A nanobody against a Novosphingobium monooxygenase

A phenylalanine on one of the target's helices offered a broad aromatic surface at the site, which also took in a neighbouring helix and several β-strands. The target was an antibiotic biosynthesis monooxygenase from Novosphingobium, and the binder a nanobody of 125 residues. All structures and binding outcomes here were computed, and none was measured in a laboratory.

Target sequence: MPIAIVGQFRIPVENLAAARPLMIAVIQASRAEAGCIEYNYAEDLLDPGLIRVSEIWESREHLAAHFKSAHMQRWIAERADLGLSSRQVTGFAAERGEPL

Starting nanobody: QVQLQESGGGLVQAGGSLRLSCAASGGTISRYTMGWFRQAPGKEREFVAASMHFIGYTYYADSVRGRFTISRDNAKNTVYLEMNSLKPEDTAVYYCAALKSNSDYSPRASEYDFWGQGTQVTVSS

Backbone model:
Amino acid sequence: MPIAIVGQFRIPVENLAAARPLMIAVIQASRAEAGCIEYNYAEDLLDPGLIRVSEIWESREHLAAHFKSAHMQRWIAERADLGLSSRQVTGFAAERGEPL
Amino acid sequence: QVQLQESGGGLVQAGGSLRLSCAASGGTISRYTMGWFRQAPGKEREFVAASMHFIGYTYYADSVRGRFTISRDNAKNTVYLEMNSLKPEDTAVYYCAALKSNSDYSPRASEYDFWGQGTQVTVSS
Repeated sequence: MPIAIVGQFRIPVENLAAARPLMIAVIQASRAEAGCIEYNYAEDLLDPGLIRVSEIWESREHLAAHFKSAHMQRWIAERADLGLSSRQVTGFAAERGEPL
Repeated sequence: QVQLQESGGGLVQAGGSLRLSCAASGGTISRYTMGWFRQAPGKEREFVAASMHFIGYTYYADSVRGRFTISRDNAKNTVYLEMNSLKPEDTAVYYCAALKSNSDYSPRASEYDFWGQGTQVTVSS
């Protein structure tokens, strides 16, 4: 059963320049993981500092392995130092979607 | 707001076992990633174990892997930590914590939203 993740978090605007290369690194490493179908962070065009999150994983097991990865453990430490706040992430068990 | 209350701590000989309980009220544990942390005197609060209900997975600190087991009883709205093969190094105050998301995980105490009062575990050599 695929898992869809929708969420958001904030990075203080003064820390965005430092945060971007670190976010790029975790995105790239996560996209290389087995079972990662999508892994995206996007800056909200109307709300500086708000980062929108979307992910799709082939299974619960793949998502569980993602949290054990070295790049994810590193990002968890880095985002605390960057002042990450207001993190809200929700998972949905979903059937595989089709292009519209 | 979820409120958490630990119990089951005490004094035990090295090699012994204890089972800690964390009773939750004001919210259902299935909506949270539930965790156990511990703090020895003069040390920072450290990660012990976490349970993610949504994905059915548990995570353990390397120092406790194979000896400790986290589990849930959703009907009793309670989380457990079964501790076997206890060592003097396991002596600490043990805290139950909840992260406000059923699909997120962190080994960092600063990312957890709700905390119990703690229960003392003392392992004598």

Residues are numbered sequentially along each chain, without an antibody numbering scheme. In the starting model, the binder's Met52 and Tyr59 in CDR2 and Tyr105 in CDR3 gathered around that phenylalanine, the target's Phe67. CDR3 also hydrogen-bonded to a target strand and formed two salt bridges. Each candidate was made from the best design so far, the incumbent, and compared with it.

With S103D, D104E and Y105L in CDR3, the predicted association deteriorated sharply. The binder's Ser103 had hydrogen-bonded to the backbone of the target's Val89 and Gly91, Asp104 had paired with the target's Arg87, and Tyr105 had rested on Phe67. The candidate had no reliable placement, so its contacts could not be read, and no single mutation could be blamed.

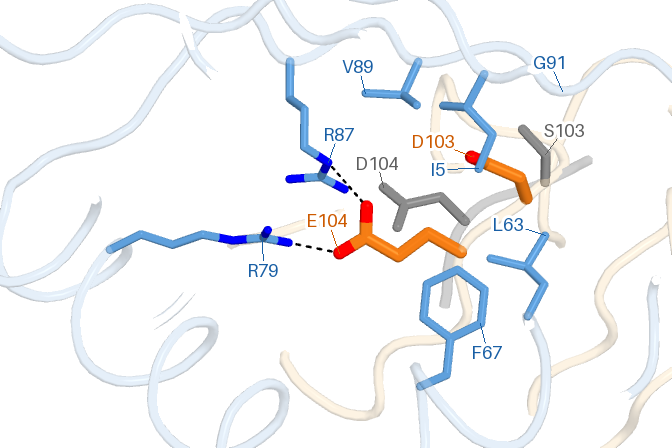
S103D and D104E near target Arg87, Val89 and Gly91, with old side chains in gray, new ones in orange and target residues in blue. Only one of the repeated predictions is pictured each time, with dashes for its possible hydrogen bonds; only those that persist from model to model count as bonds in the text.

The variant with P107N and R108Q in CDR3 was predicted to bind better and became the incumbent. Asn107 only grazed the target's Ile76, where proline had packed, while Gln108 kept the arginine's contacts with Ile76 and Ala80 but lost Ala77. Elsewhere, the binder's Ile55 reached Phe67, its Glu111 reached Leu84, and its Asn102 made a backbone hydrogen bond to Val89. The benefit may therefore have come from the loops settling differently, though neither mutation was tested alone.

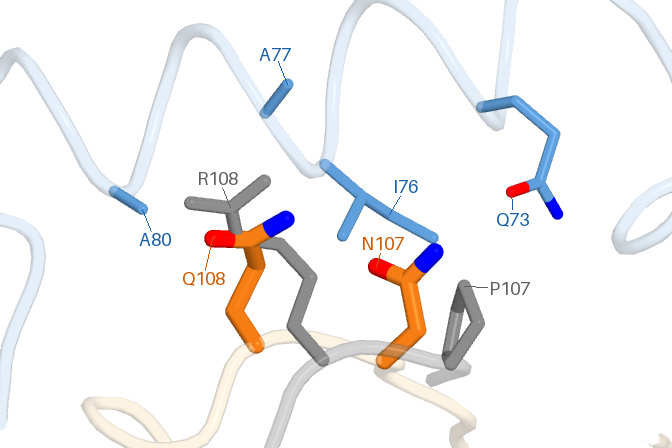
P107N and R108Q beside target Gln73, Ile76, Ala77 and Ala80.

Y59K in CDR2, with D104I and E111T in CDR3, was expected to weaken the complex greatly. The binder's Tyr59 had lain against the target's Phe67 and Lys68 and hydrogen-bonded to the backbone of Ala64. The two acids had paired with the target's Arg87 and Arg79. No dependable pose emerged, plausibly because neutral side chains could not replace those salt bridges and the new lysine faced a like charge.

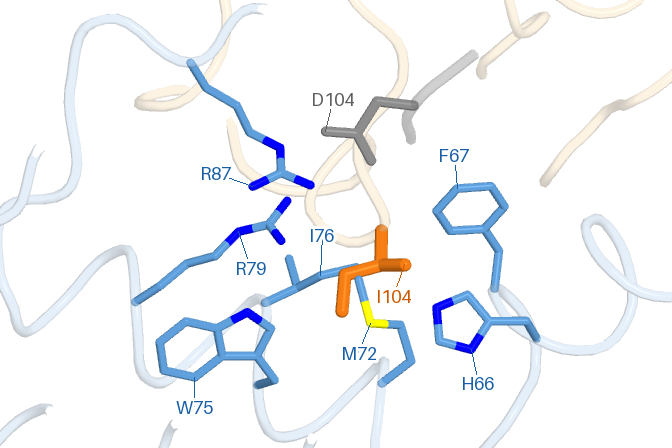
D104I laid onto the earlier design's pose, near target Phe67, Arg79 and Arg87.

Against the incumbent, the computed outcome of S101N, Q108R and S110E in CDR3 was strongly negative. The binder's Ser101 had hydrogen-bonded to the target's Val89 backbone, Gln108 had packed against Ile76 and Ala80, and Ser110 had only brushed Ala80. The candidate could not be placed with confidence. Since arginine at 108 had been accommodated in the starting design, suspicion leaned toward the other mutations.

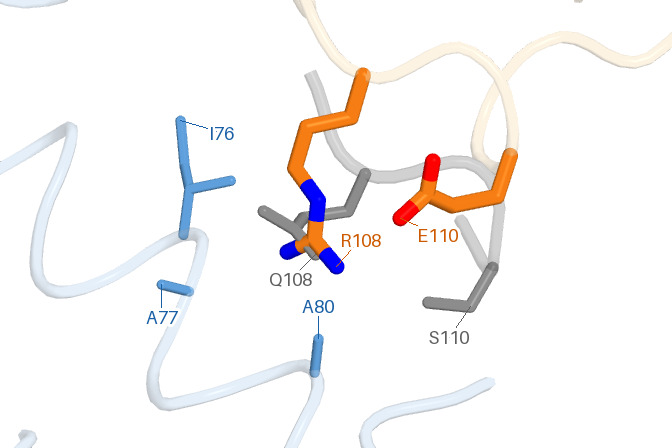
Q108R and S110E beside target Ile76, Ala77 and Ala80.

With Y57K alone, the modelled association became far poorer, and no trustworthy pose remained. This CDR2 tyrosine had lain against the target's Glu61 and Ala64. Lysine might have paired with the glutamate, but the same helix carries Arg60 and Lys68, so added positive charge may have been unwelcome. The result did not show that the ring itself was needed.

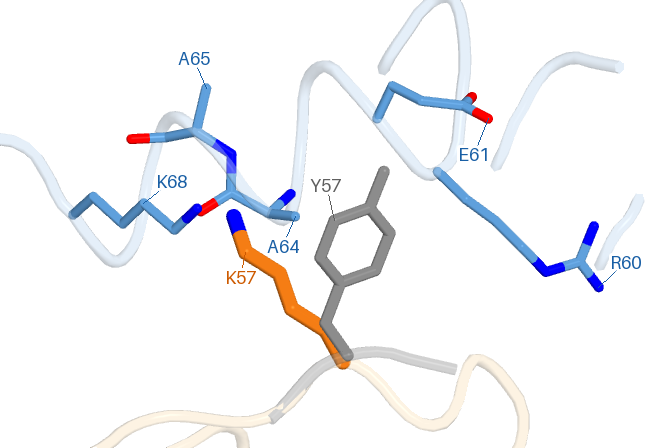
Y57K laid onto the earlier design's pose, near target Arg60, Glu61, Ala64 and Lys68.

The CDR3 variant carrying Y105V, Q108I and S110M was dropped, with much worse predicted binding. The binder's Tyr105 had spanned the target's Phe67 and Ile76, with Gln108 also on Ile76 and Ser110 at the margin by Ala80. Valine may have been too short to bridge both helices, but without a settled pose its share of the loss was unknown.

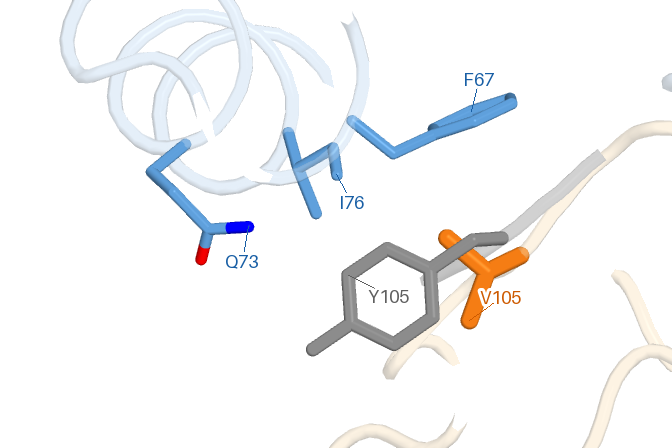
Y105V beside target Phe67, Gln73 and Ile76.

I55F in CDR2 was expected to weaken the complex severely. The binder's Ile55 had fitted against the target's Arg60, Leu63, Ala64 and Phe67, and the candidate had no convincing placement. This largely nonpolar patch should suit a phenyl ring chemically, so the difficulty may have been fitting it into the loop as it then stood.

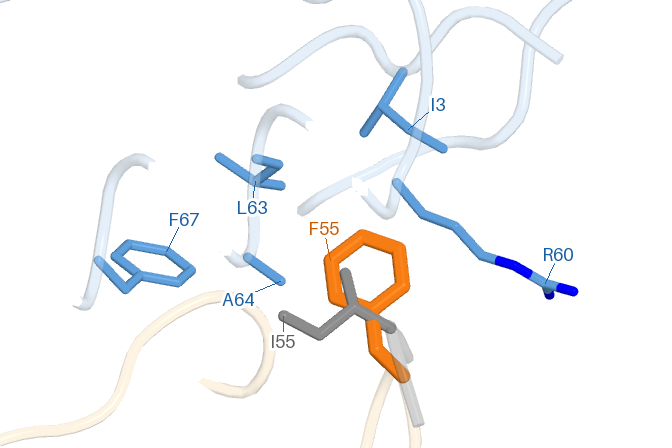
I55F among target Arg60, Leu63, Ala64 and Phe67.

The computed effect of S103Y, D104V and Q108F in CDR3 was heavily unfavorable. Bulkier or less polar groups replaced the serine bonded to the target's strand, the aspartate paired with its Arg87, and the glutamine on its Ile76 and Ala80. The pose became uncertain, suggesting that extra hydrophobic surface was a poor exchange for directional polar contacts.

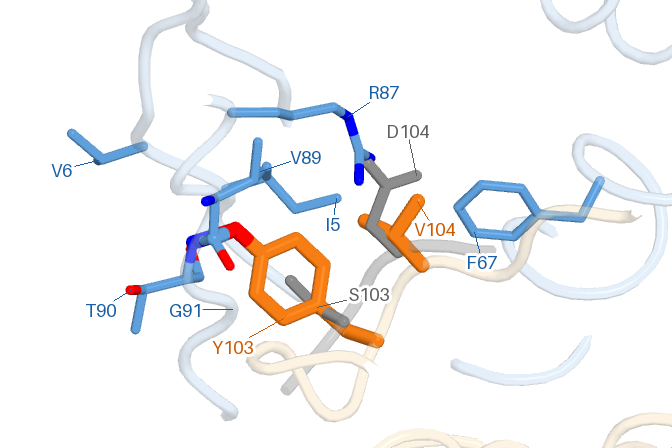
S103Y and D104V near target Arg87, Val89 and Gly91.

With I55F and the CDR3 mutation K100R together, the predicted association fell steeply. The binder's Lys100 had only skimmed the target's Arg87, Gln88 and Val89, while Ile55 had been well seated on the helix. No reliable pose was found. Because I55F alone had fared similarly, this said little about the arginine.

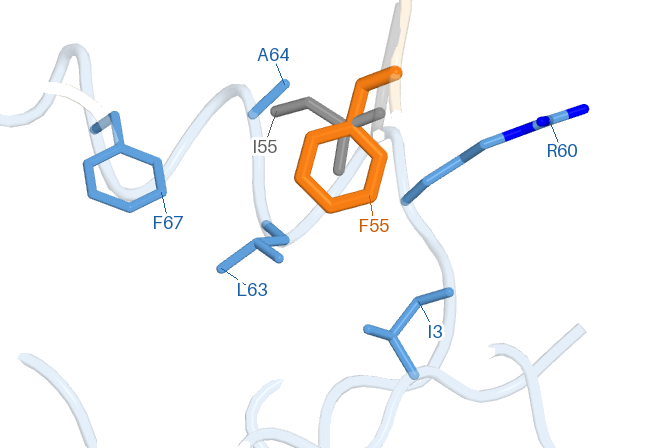
I55F near target Ile3, Arg60, Leu63, Ala64 and Phe67.

The variant combining M52N and Y57G in CDR2 with K100R was kept as the new incumbent, with better predicted binding. Arg100 packed against the target's Gln88, but Asn52 and Gly57 made no steady contact, giving up Phe67 and the Glu61 and Ala64 surface, respectively. The binder also lost the contact of Ile55 with Arg60 and the hydrogen bonds from Tyr59 to Ala64 and Asn102 to Val89. The contacts did not explain the gain, though they showed that Met52 and Tyr57 were dispensable in this combination.

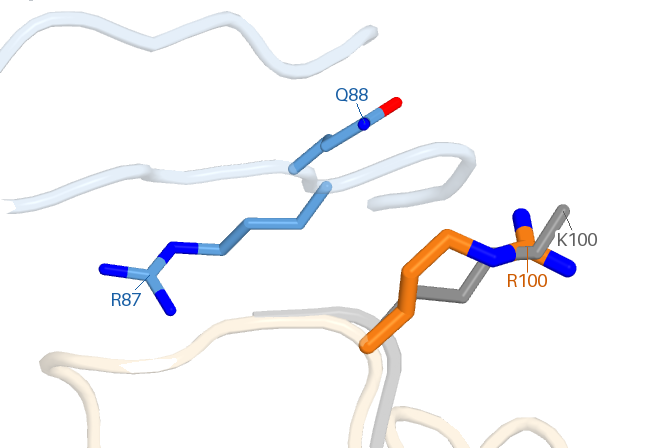
K100R beside target Arg87 and Gln88.

S101N, D104Y and S106A in CDR3 were expected to weaken the complex drastically. The binder's Ser106 had hardly touched the target, whereas Ser101 had bonded to the Val89 backbone and Asp104 had met both Phe67 and Arg87. Disturbing those two polar anchors seemed the likelier cause, although the candidate gave no firm pose to inspect.

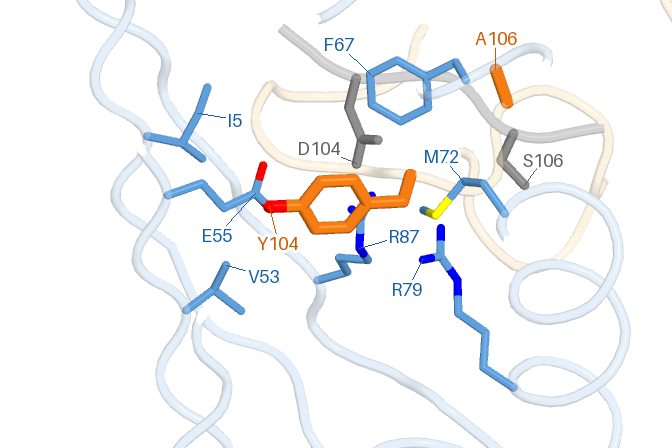
D104Y and S106A laid onto the earlier design's pose, near target Phe67, Arg79 and Arg87.

Relative to the incumbent, Y59H, S101L and D104G gave a strongly negative computed outcome. In CDR2, His59 kept the target's Lys68 but lost Phe67. In CDR3, Leu101 lacked the serine's hydrogen bond to Val89, Gly104 could not pair with Arg87, and the unchanged Tyr105 lost Ile76. Packing and polar contacts had thinned together, so the loss could not be apportioned.

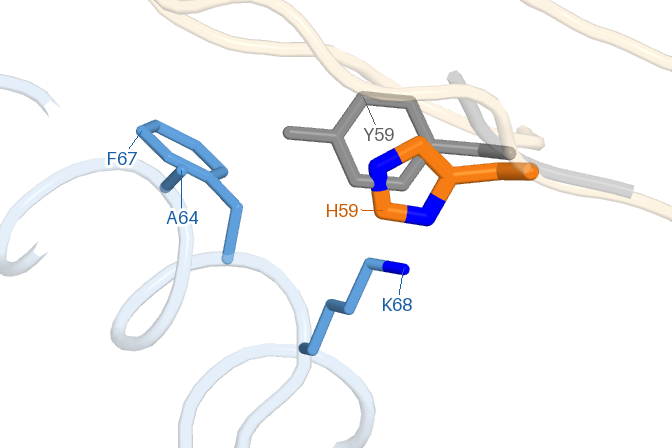
Y59H beside target Ala64, Phe67 and Lys68.

With F54Q in CDR2 and S101G in CDR3, the modelled association deteriorated. Gln54 kept the backbone hydrogen bond to the target's Arg60 and added a bond to the Gly91 backbone, but lost the ring's packing on Ile3, Arg60, Gly91 and Phe92. Gly101 lost the hydrogen bond to Val89. New contacts from the binder's Ile55 to Arg60 and Asp104 to Val89 apparently did not compensate.

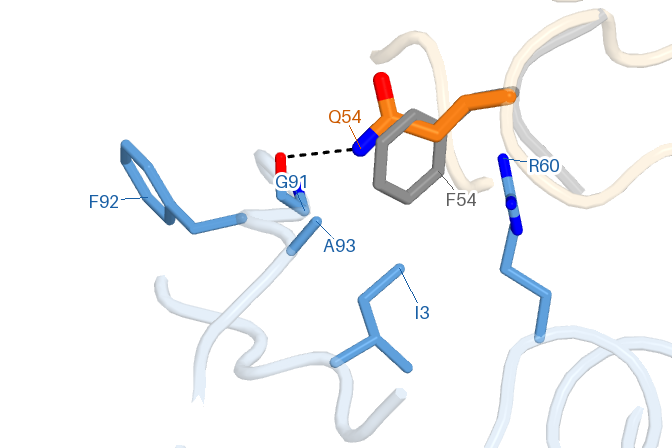
F54Q among target Ile3, Arg60, Gly91 and Phe92.

The S106Y variant was discarded, its predicted binding far worse. This CDR3 serine had made only glancing contact with the target's Ile76 and Arg79. Tyrosine left no credible pose, perhaps because its ring crowded the helix or reshaped the loop. A lightly engaged position did not necessarily have room to spare.

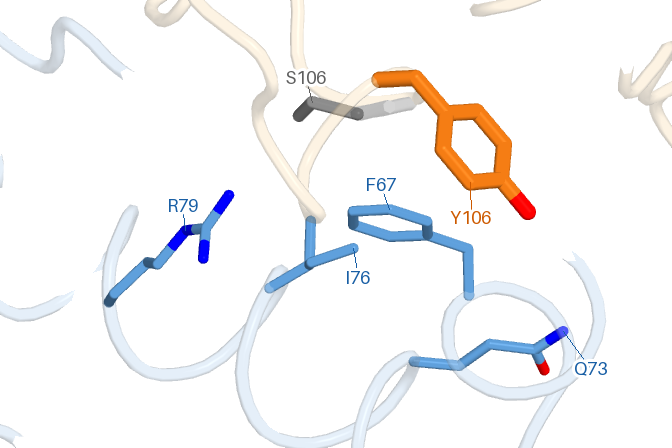
S106Y laid onto the earlier design's pose, near target Phe67, Ile76 and Arg79.

I55F, now made alongside Asn52, Gly57 and Arg100, was expected to strengthen the complex and was carried forward. Isoleucine had been touching only the target's Leu63 and Phe67, and the ring extended this to Arg60 and Ala64. The binder's Tyr59 regained its hydrogen bond to Ala64, and Asp104 packed on Val89. This candidate differed from the earlier I55F and K100R pair only by M52N and Y57G, suggesting that smaller neighbours had given the ring room or let the loop adjust.

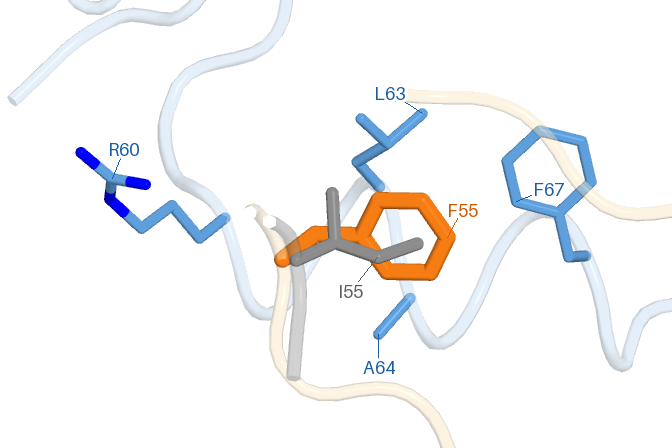
I55F beside target Arg60, Leu63, Ala64 and Phe67.

The computed result of D104V in CDR3 was strongly negative against the incumbent, with no secure pose. The aspartate had packed on the target's Val89 and formed a salt bridge with Arg87, and valine could offer only packing. This single mutation implicated the charge pair, although the earlier glutamate candidate, clouded by its other changes, left open whether any acid would serve.

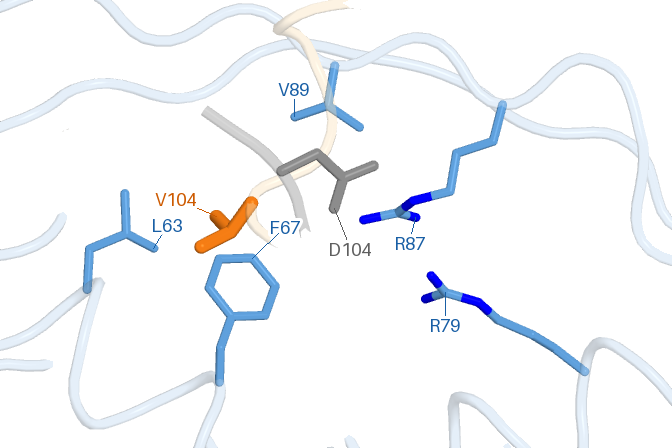
D104V laid onto the earlier design's pose, near target Phe67, Arg87 and Val89.

The best design thus carried M52N, I55F, Y57G, K100R, P107N and R108Q. It had a confidently modelled interface and was predicted to bind far better than the starting nanobody.

Final nanobody: QVQLQESGGGLVQAGGSLRLSCAASGGTISRYTMGWFRQAPGKEREFVAASNHFFGGTYYADSVRGRFTISRDNAKNTVYLEMNSLKPEDTAVYYCAALRSNSDYSNQASEYDFWGQGTQVTVSS

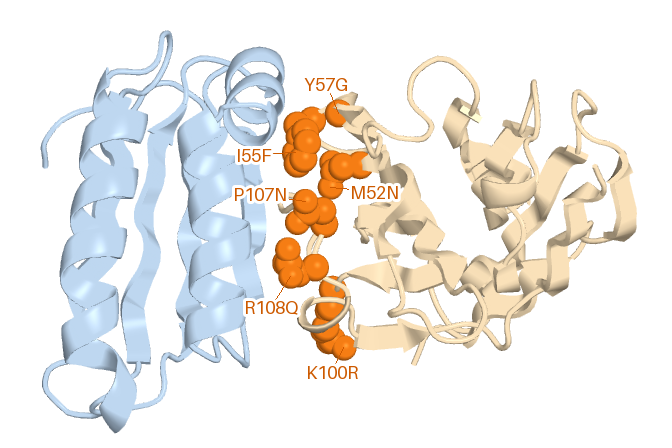
The whole final complex, with the target in pale blue, the binder in pale orange and the side chains that differ from the start as orange spheres.

The predictions favored aromatic binder side chains over the target's nonpolar surfaces: Phe54 on Ile3 and Phe92, Tyr59 on Phe67 and Lys68, and Tyr105 between Phe67 and Ile76. Phe55 on Leu63 and Phe67 was favored only once positions 52 and 57 were smaller. In CDR3, the preferred design used small polar residues at 101 to 103 to bond to the target's Val89 and Gly91 backbone, Gln108 to cover Ile76 and Ala80, and Asp104 and Glu111 to pair with Arg87 and Arg79. Many of these preferences rested on contacts and grouped mutations. The clearest predicted warnings, from single mutations, were against valine in place of the acid at 104, lysine at 57, a bulky ring at 106, and phenylalanine at 55 while Met52 and Tyr57 remained.